Nanobody variants against an archaeal DUF385 domain-containing protein

The target is a DUF385 domain-containing protein from Archaea: MKISEELFRPILVTKGRKTGKEHSVMLRAVNHNGKIYFSRHRPDGDWFQNAIINSQVKVQYNGTVFTGHAKLVEDEELNKKISELKYPGEERAKEKRVTIEVTLD

The starting nanobody, numbered sequentially rather than by an antibody scheme, is: EVQLVESGGGLVKPGGSLRLSCAASGFTVSRKRMFWFRQAPGKEREFVSAIWSDGSTYYADSVKGRFTISRDNAKNSLYLQMNSLRAEDTAVYYCVTIVSSGPYQAPYWGQGTLVTVSS

A model of the two together, with the target as the first chain:
């Protein structure tokens, strides 16, 4: 089952850094070229740190749980593209962000 | 083979300074996103600072204004200058990069260097 929306609000589930306990957060996400992107301004957030440390994640949307794996986006042009897609036509699209790319299993 | 070796930890009084170093091999520091994390006794590892390949720097709120991350491309090394140290900064400090293994990505941790801030 594909997620067809380009812009949507799933729940991202990450594993806690030491205990492995699941942590859930609803985030604005971008579906682009078959992958799901989550971003924030700073790398010190819990979900970002968790996804960096343990790449096994889940995406919950419309009653379905998808498993996947996260990667840090290192391509700055892709970072900018994702911000533009997340906030189309808005000044905040220009703000620098850090981004996790999720590939669903 | 990726290696990260931290040094520069030690015992320091509150208000003091330390400079941590991380010698990297097996990759080029300036081409990777590099991190400092720390772990205090009984606590989870937490983000301290990062430097992106484009030179952008980031700091946890608790260290902003006191700590400075930098790198030396010629020495392939990462640094953390720690000023105005507090008891709460006591932790093992880790140099971290992200490595790929096939379709997966995971952190690679150095062995850590202990910083103790005590009277």
């Amino acid at each position: 089952m594909k997620i067809s929306e380009e812009l949507f609000r799933p729940i991202l589930v990450t594993k806690g850094r030491k205990t492995g306990k699941e942590h859930s957060v609803m985030l604005r996400a971008v579906n682009h070229n078959g992958k799901i992107y989550f971003s924030r301004h700073r790398p010190d957030g819990d979900w970002f740190q968790n996804a960096i440390i343990n790449s096994q994640v889940k995406v919950q949307y419309n009653g379905t749980v998808f498993t996947g794996h996260a990667k840090l986006v290192e391509d700055e042009e892709l970072n900018k593209k994702i911000s533009e897609l997340k906030y189309p036509g808005e000044e905040r699209a220009k703000e620098k962000r850090v981004t996790i790319e999720v590939t669903l299993d | 083979e990726v290696q990260l070796v931290e040094s520069g930890g030690g015992l320091v009084k509150p208000g003091g300074s330390l400079r941590l170093s991380c010698a990297a091999s097996g990759f080029t520091v300036s081409r990777k996103r590099m991190f400092w994390f720390r772990q205090a006794p009984g606590k989870e590892r937490e983000f301290v600072s990062a430097i992106w390949s484009d030179g952008s720097t980031y700091y946890a709120d608790s260290v902003k204004g006191r700590f400075t991350i930098s790198r030396d491309n010629a020495k392939n090394s990462l640094y953390l200058q720690m000023n105005s140290l507090r008891a709460e900064d006591t932790a093992v400090y880790y140099c971290v990069t992200i490595v790929s293994s096939g379709p997966y990505q995971a952190p690679y941790w150095g062995q850590g260097t202990l910083v103790t801030v005590s009277s």

All structures and effects here are computed, not measured, and come from comparing predicted interfaces.

The first variant, S56T with T57I, is predicted to outperform the starting design. In CDR2, Thr56 keeps the serine's hydrogen bond to target Lys96 and adds packing against it, plausibly through its extra methyl group. Binder residue 57 has no steady contact before or after, and binder Lys32 loses its salt bridge to target Glu74. Neither mutation can be credited alone. Both pass into the parent, meaning the best design so far, on which each variant is built.

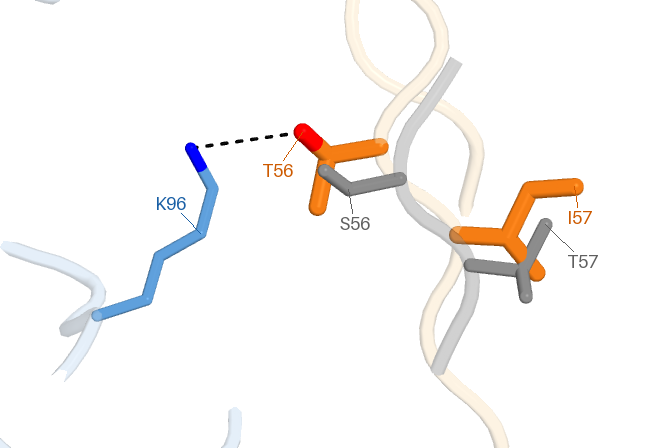
S56T and T57I beside target Lys96, with old side chains in gray, new ones in orange and target residues in blue. In every panel, a dashed line is a polar contact in that particular model; the text follows the consensus of the predictions, so the two can differ.

Under P103M, Q105D and P107F, all in CDR3, predicted binding is far worse. In the parent, Gln105 lies against target Lys71 and hydrogen-bonds with target Ser55 and Leu72, Pro107 rests on target Ile53, and Pro103 grazes target Lys71. The variant cannot be placed reliably. Aspartate may be too short to stand in for glutamine, and removing the prolines may loosen the loop.

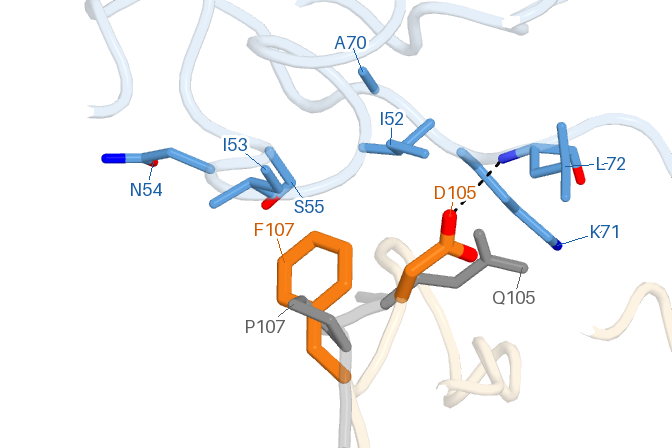
Q105D and P107F near target Ile53, Ser55, Lys71 and Leu72.

What Y58R produces is much weaker predicted binding. The CDR2 tyrosine packs against target Pro43 and Val98, and with arginine no dependable complex emerges. This nonpolar patch probably suits a flat ring better than a flexible, charged chain.

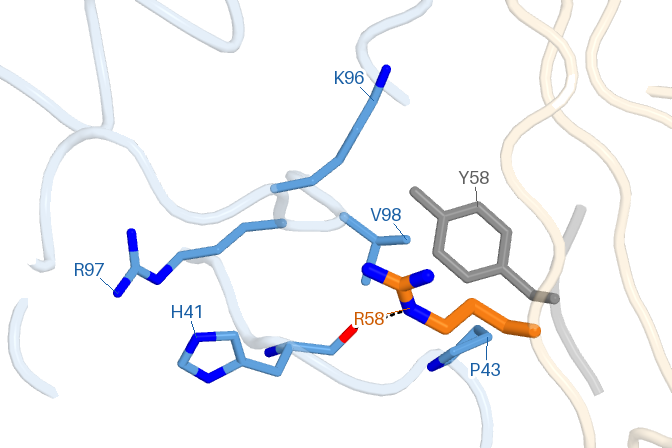
Y58R among target His41, Pro43, Lys96, Arg97 and Val98.

If the binder takes T56W, its complex is expected to form less readily. Tryptophan still lies against target Lys96 but loses the threonine's hydrogen bond to it. A large ring seems a poor trade for a small hydroxyl side chain at this CDR2 position.

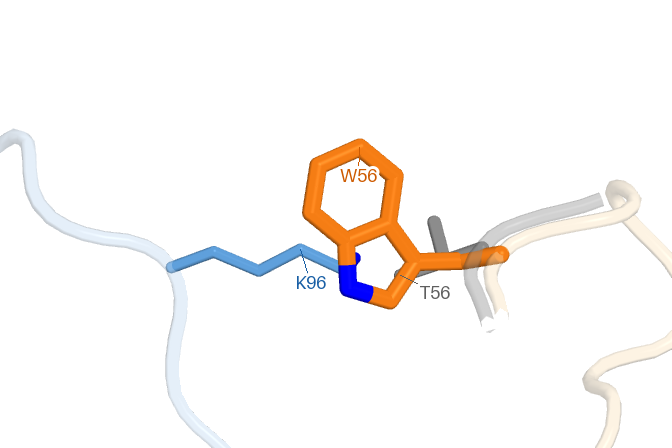
T56W next to target Lys96.

As for R31H, F35N and Y104W, the binder ends up binding far worse in the prediction. In the parent's CDR1, Arg31 brushes target Glu74 and Phe35 packs against target Leu72, while Tyr104 of CDR3 leans on target His69. The variant has no trustworthy placement. Putting polar asparagine against a leucine is a plausible cost, though the three mutations cannot be separated.

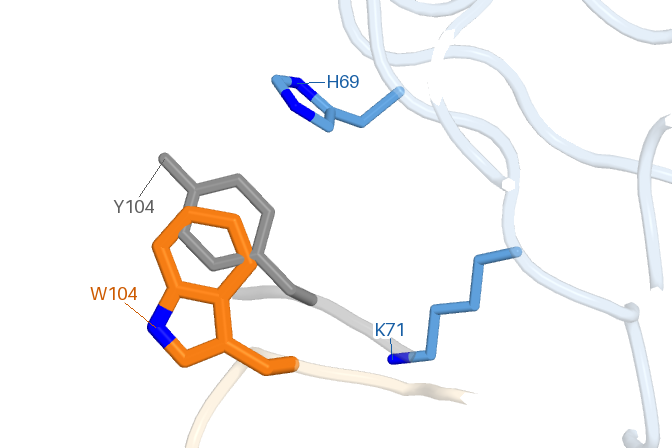
Y104W with target His69 and Lys71.

Set against the parent, T56E is predicted to underperform it. Glutamate keeps the packing on target Lys96 and replaces the hydrogen bond with a salt bridge. Opposite charges look attractive, but pairing two flexible side chains may not repay the cost of ordering them and stripping their water. The binder keeps Thr56.

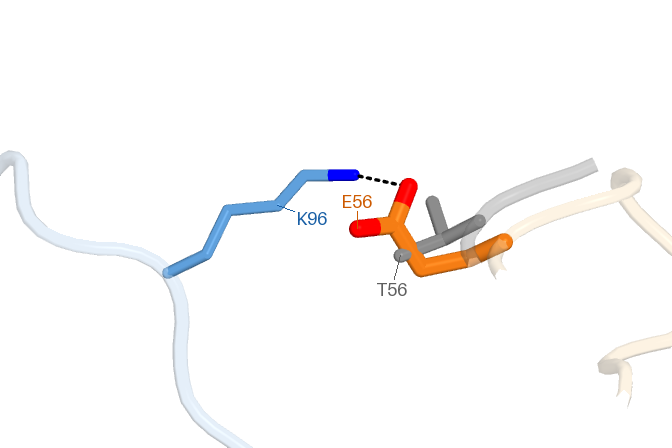
T56E next to target Lys96.

With D54N and P107D, modelled binding is far worse. The parent's Asp54, in CDR2, forms a salt bridge with target Lys96 while sitting near the like charge of target Glu76. Asparagine would remove both the attraction and the repulsion, and aspartate at binder position 107 would put a charge against nonpolar target Ile53. No reliable complex is obtained, so either mutation could be responsible.

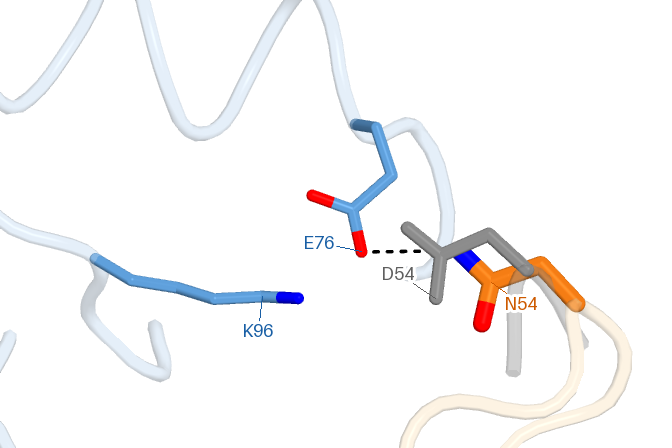
D54N with target Glu76 and Lys96.

Y58I with P107V produces much weaker predicted binding. The parent's tyrosine covers target Pro43 and Val98 and its proline meets target Ile53, whereas the variant's position on the target is uncertain. Both replacements are hydrophobic, which suggests that shape or rigidity also matters at one or both sites.

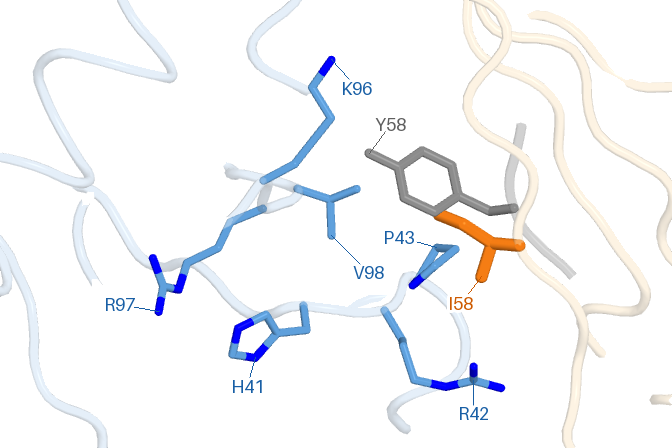
Y58I among target Arg42, Pro43, Lys96 and Val98.

If the binder undergoes R33V, the complex is predicted to form far more readily. Like the arginine, this CDR1 valine packs against target Leu72 and Glu74. The hydrogen bond to the backbone of target Val73 gives way to one from the valine's own backbone to target Glu74. Binder Lys32 also regains its salt bridge to that glutamate, and binder Trp52 reaches target Phe48. The compact side chain probably lets its neighbours settle closer. This variant becomes the parent.

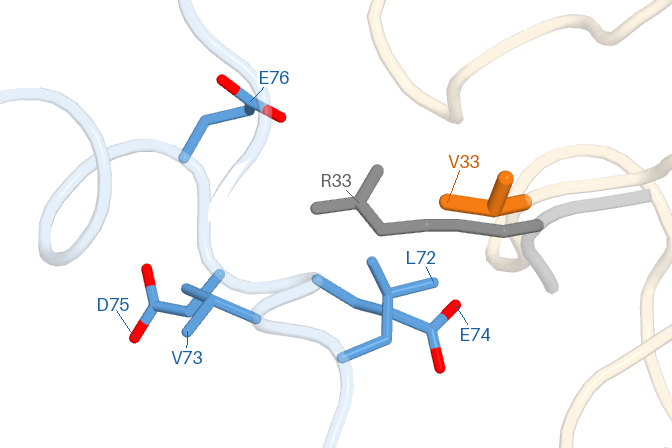
R33V along the target stretch from Leu72 to Glu76.

As for R31K, V33H and T56N, the binder is predicted to end up binding worse. Its His33 still packs against target Leu72 and Glu74 but lacks the backbone hydrogen bond. Its Asn56 only skims target Lys96, and its Lys31 has no steady partner. New packing of binder Phe35 on target Ile52 and binder Trp52 on target Leu72 apparently fails to compensate.

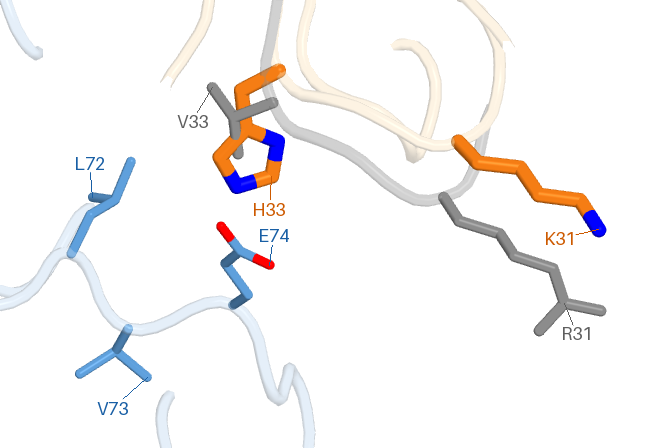
V33H and R31K near target Leu72, Val73 and Glu74.

The set K32Y, I98K and Q105L is predicted to fall far below the parent. Binder Tyr32 loses the salt bridge to target Glu74 and hardly reaches it. In CDR3, Leu105 gives up the glutamine's hold on target Ser55, Lys71 and Leu72, while Lys98 keeps the packing on target Ile52 and adds a hydrogen bond to its backbone. The losses at binder positions 32 and 105 are the likelier causes.

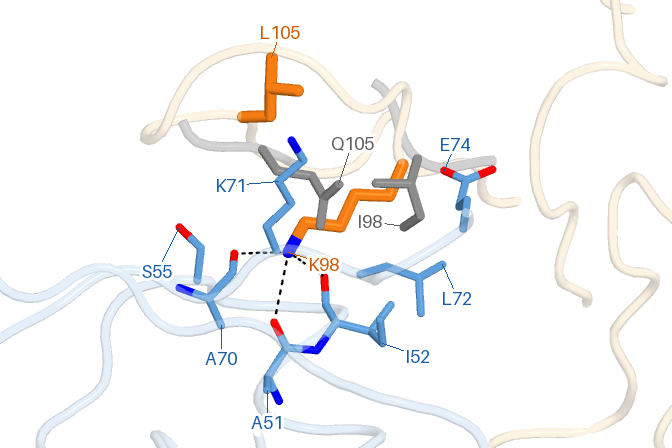
I98K and Q105L with target Ile52, Ser55, Lys71 and Leu72.

Under R31K, W52F and Y58F, predicted binding is essentially unaffected. In CDR2, Phe52 keeps target Val98 and trades target Pro43 and Phe48 for Leu72. Binder Phe58 keeps target Pro43 and Val98 and trades target Arg42 for Lys96 and Arg97. Binder Lys31 makes no lasting contact. The smaller rings seem to be tolerated, but the parent stays as it is.

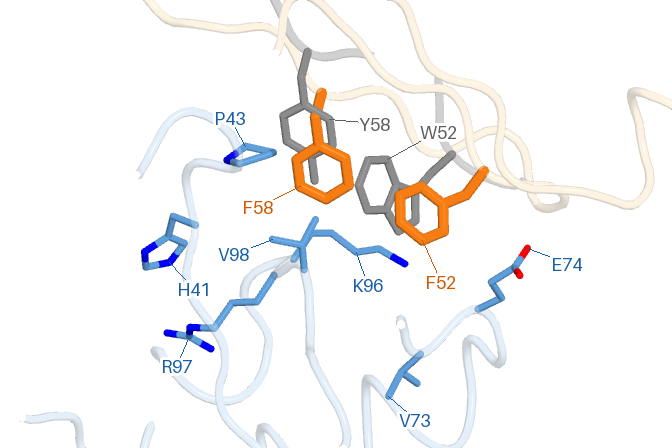
Y58F and W52F among target Pro43, Lys96, Arg97 and Val98.

What W52L and Q105Y produce is much weaker computed binding. The parent's Trp52 spans target Pro43, Phe48 and Val98, and its Gln105 hydrogen-bonds to the backbone of target Leu72. Leucine may cover too little surface, and tyrosine may not fit where the amide does. Both ideas are tentative, since the variant finds no convincing binding mode.

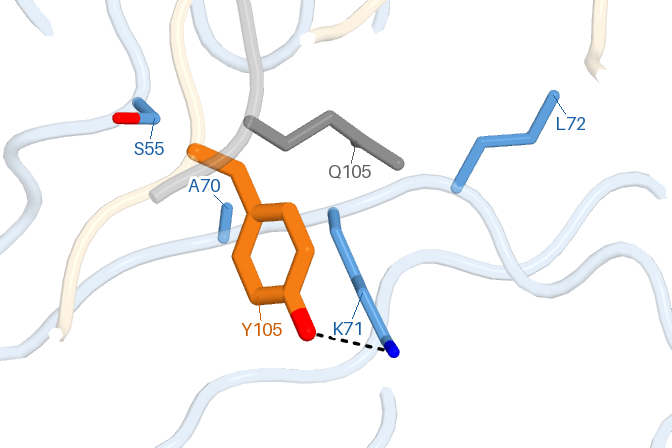
Q105Y near target Ser55, Ala70, Lys71 and Leu72.

If the binder carries W52F, A106I and P107S, its complex is expected to form less readily. Its Phe52 again contacts target Leu72 and Val98. In CDR3, residue 106 has no steady contact either way, and Ser107 only grazes target Ile52 and Ile53, where proline packs on the latter. Binder Phe35 also loses target Leu72. Since W52F is tolerated in another combination, suspicion falls mainly on the CDR3 pair.

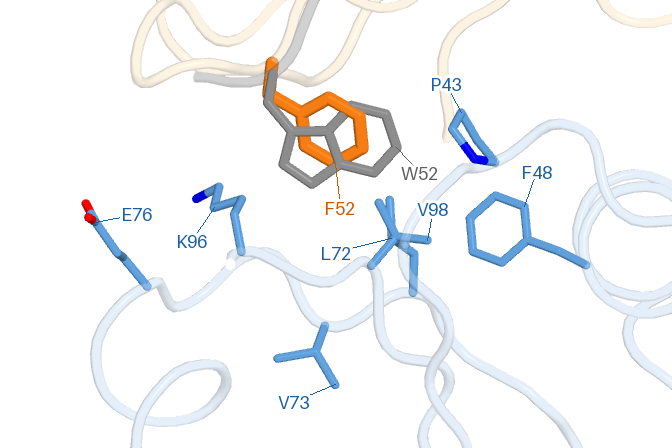
W52F among target Pro43, Phe48, Leu72 and Val98.

As for T56E, P103N and Q105H, the binder ends up with far worse predicted binding. Its contacts cannot be read with any certainty. T56E is unfavorable alone in an earlier parent, and histidine may not reproduce the hydrogen bond from binder Gln105 to target Leu72. Binder Pro103 touches target His69 and Lys71 only lightly, though it may help shape CDR3.

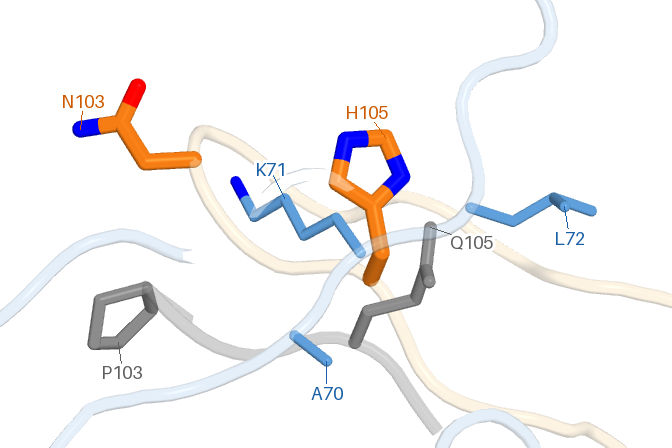
Q105H and P103N, laid onto the earlier design's pose, near target Ala70, Lys71 and Leu72.

Compared with the parent, R31E with D54I is predicted to roughly match it. Binder residue 31 remains at the fringe of target Glu74 despite its reversed charge. Binder Ile54 still packs on target Glu76, shedding both the repulsion from it and the salt bridge to target Lys96, changes that may cancel. Nearby, binder Trp52 exchanges target Pro43 and Phe48 for Leu72 and Glu76. Neither mutation is kept.

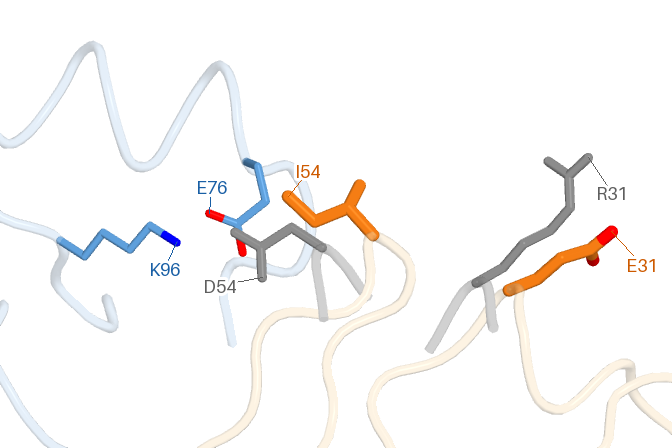
D54I and R31E, shown with target Glu76 and Lys96.

Under K32Y alone, predicted binding is far worse. The CDR1 lysine packs against target Glu74 and pairs with its charge, and the tyrosine variant has no well-defined placement. Lost charge pairing is a likely contributor. However, the first variant improves while losing that bridge, so the ring's bulk may matter too.

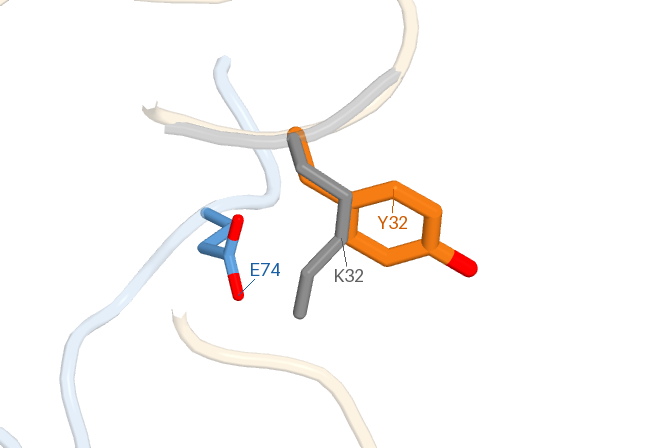
K32Y, laid onto the earlier design's pose, beside target Glu74.

Together, W52F, D54S and Y58F produce tighter predicted binding. Binder Ser54 gives up the salt bridge to target Lys96 but hydrogen-bonds to target Glu76, which the aspartate faces with a like charge. Binder Phe52 packs on target Leu72, Glu74 and Val98, and binder Phe58 on target Pro43, Lys96, Arg97 and Val98. The backbones of binder Ile57 and Asp61 gain hydrogen bonds to target Lys96 and Asp44 respectively, while that of binder Tyr59 loses its bond to target Arg42. The same two phenylalanines are neutral alongside R31K, which points toward D54S without isolating it. All three mutations are kept.

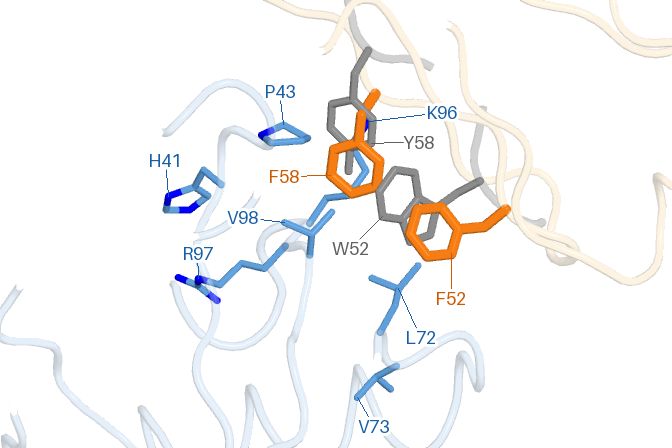
W52F and Y58F among target Pro43, Leu72, Lys96, Arg97 and Val98.

The best design overall carries R33V, W52F, D54S, S56T, T57I and Y58F. Its interface is confidently modelled, and it is predicted to bind far better than the start: EVQLVESGGGLVKPGGSLRLSCAASGFTVSRKVMFWFRQAPGKEREFVSAIFSSGTIFYADSVKGRFTISRDNAKNSLYLQMNSLRAEDTAVYYCVTIVSSGPYQAPYWGQGTLVTVSS

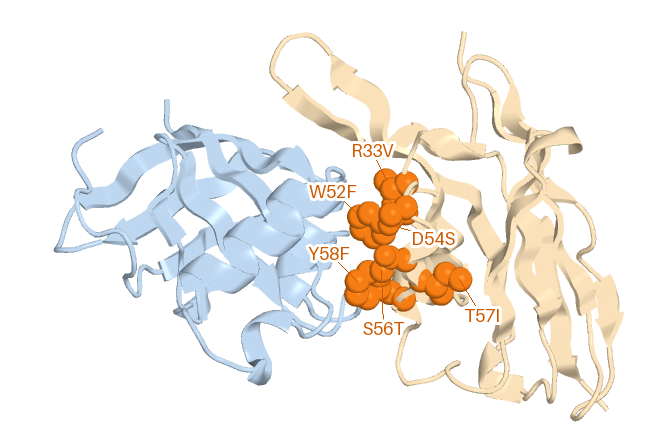
The whole final complex, with the target in pale blue, the binder in pale orange and side chains that differ from the start as orange spheres.

Against target Leu72 and Glu74, the predictions favor a CDR1 with compact Val33, the clearest single gain, flanked by Lys32 and Phe35. In CDR2 they favor aromatic rings at 52 and 58 around target Val98, where phenylalanine is enough. They also favor threonine at 56 against target Lys96 and, together with those phenylalanines, a small neutral hydrogen-bond donor at 54 facing target Glu76.

The favored designs retain Gln105 in CDR3 for the backbone of target Leu72, Tyr104 on target His69 and Pro107 on target Ile53, although these positions are only varied in combinations. The framework also contributes untested contacts: its Phe47 packs on target Pro43, Asp44 and Gln49, and its Glu44 and Asp61 pair with target Arg17 and Arg42. Binder position 31 appears permissive. The predictions argue against tyrosine at 32, arginine at 33 or 58, and tryptophan or glutamate at 56, and every combination that replaces binder Gln105 or Pro107 fares worse.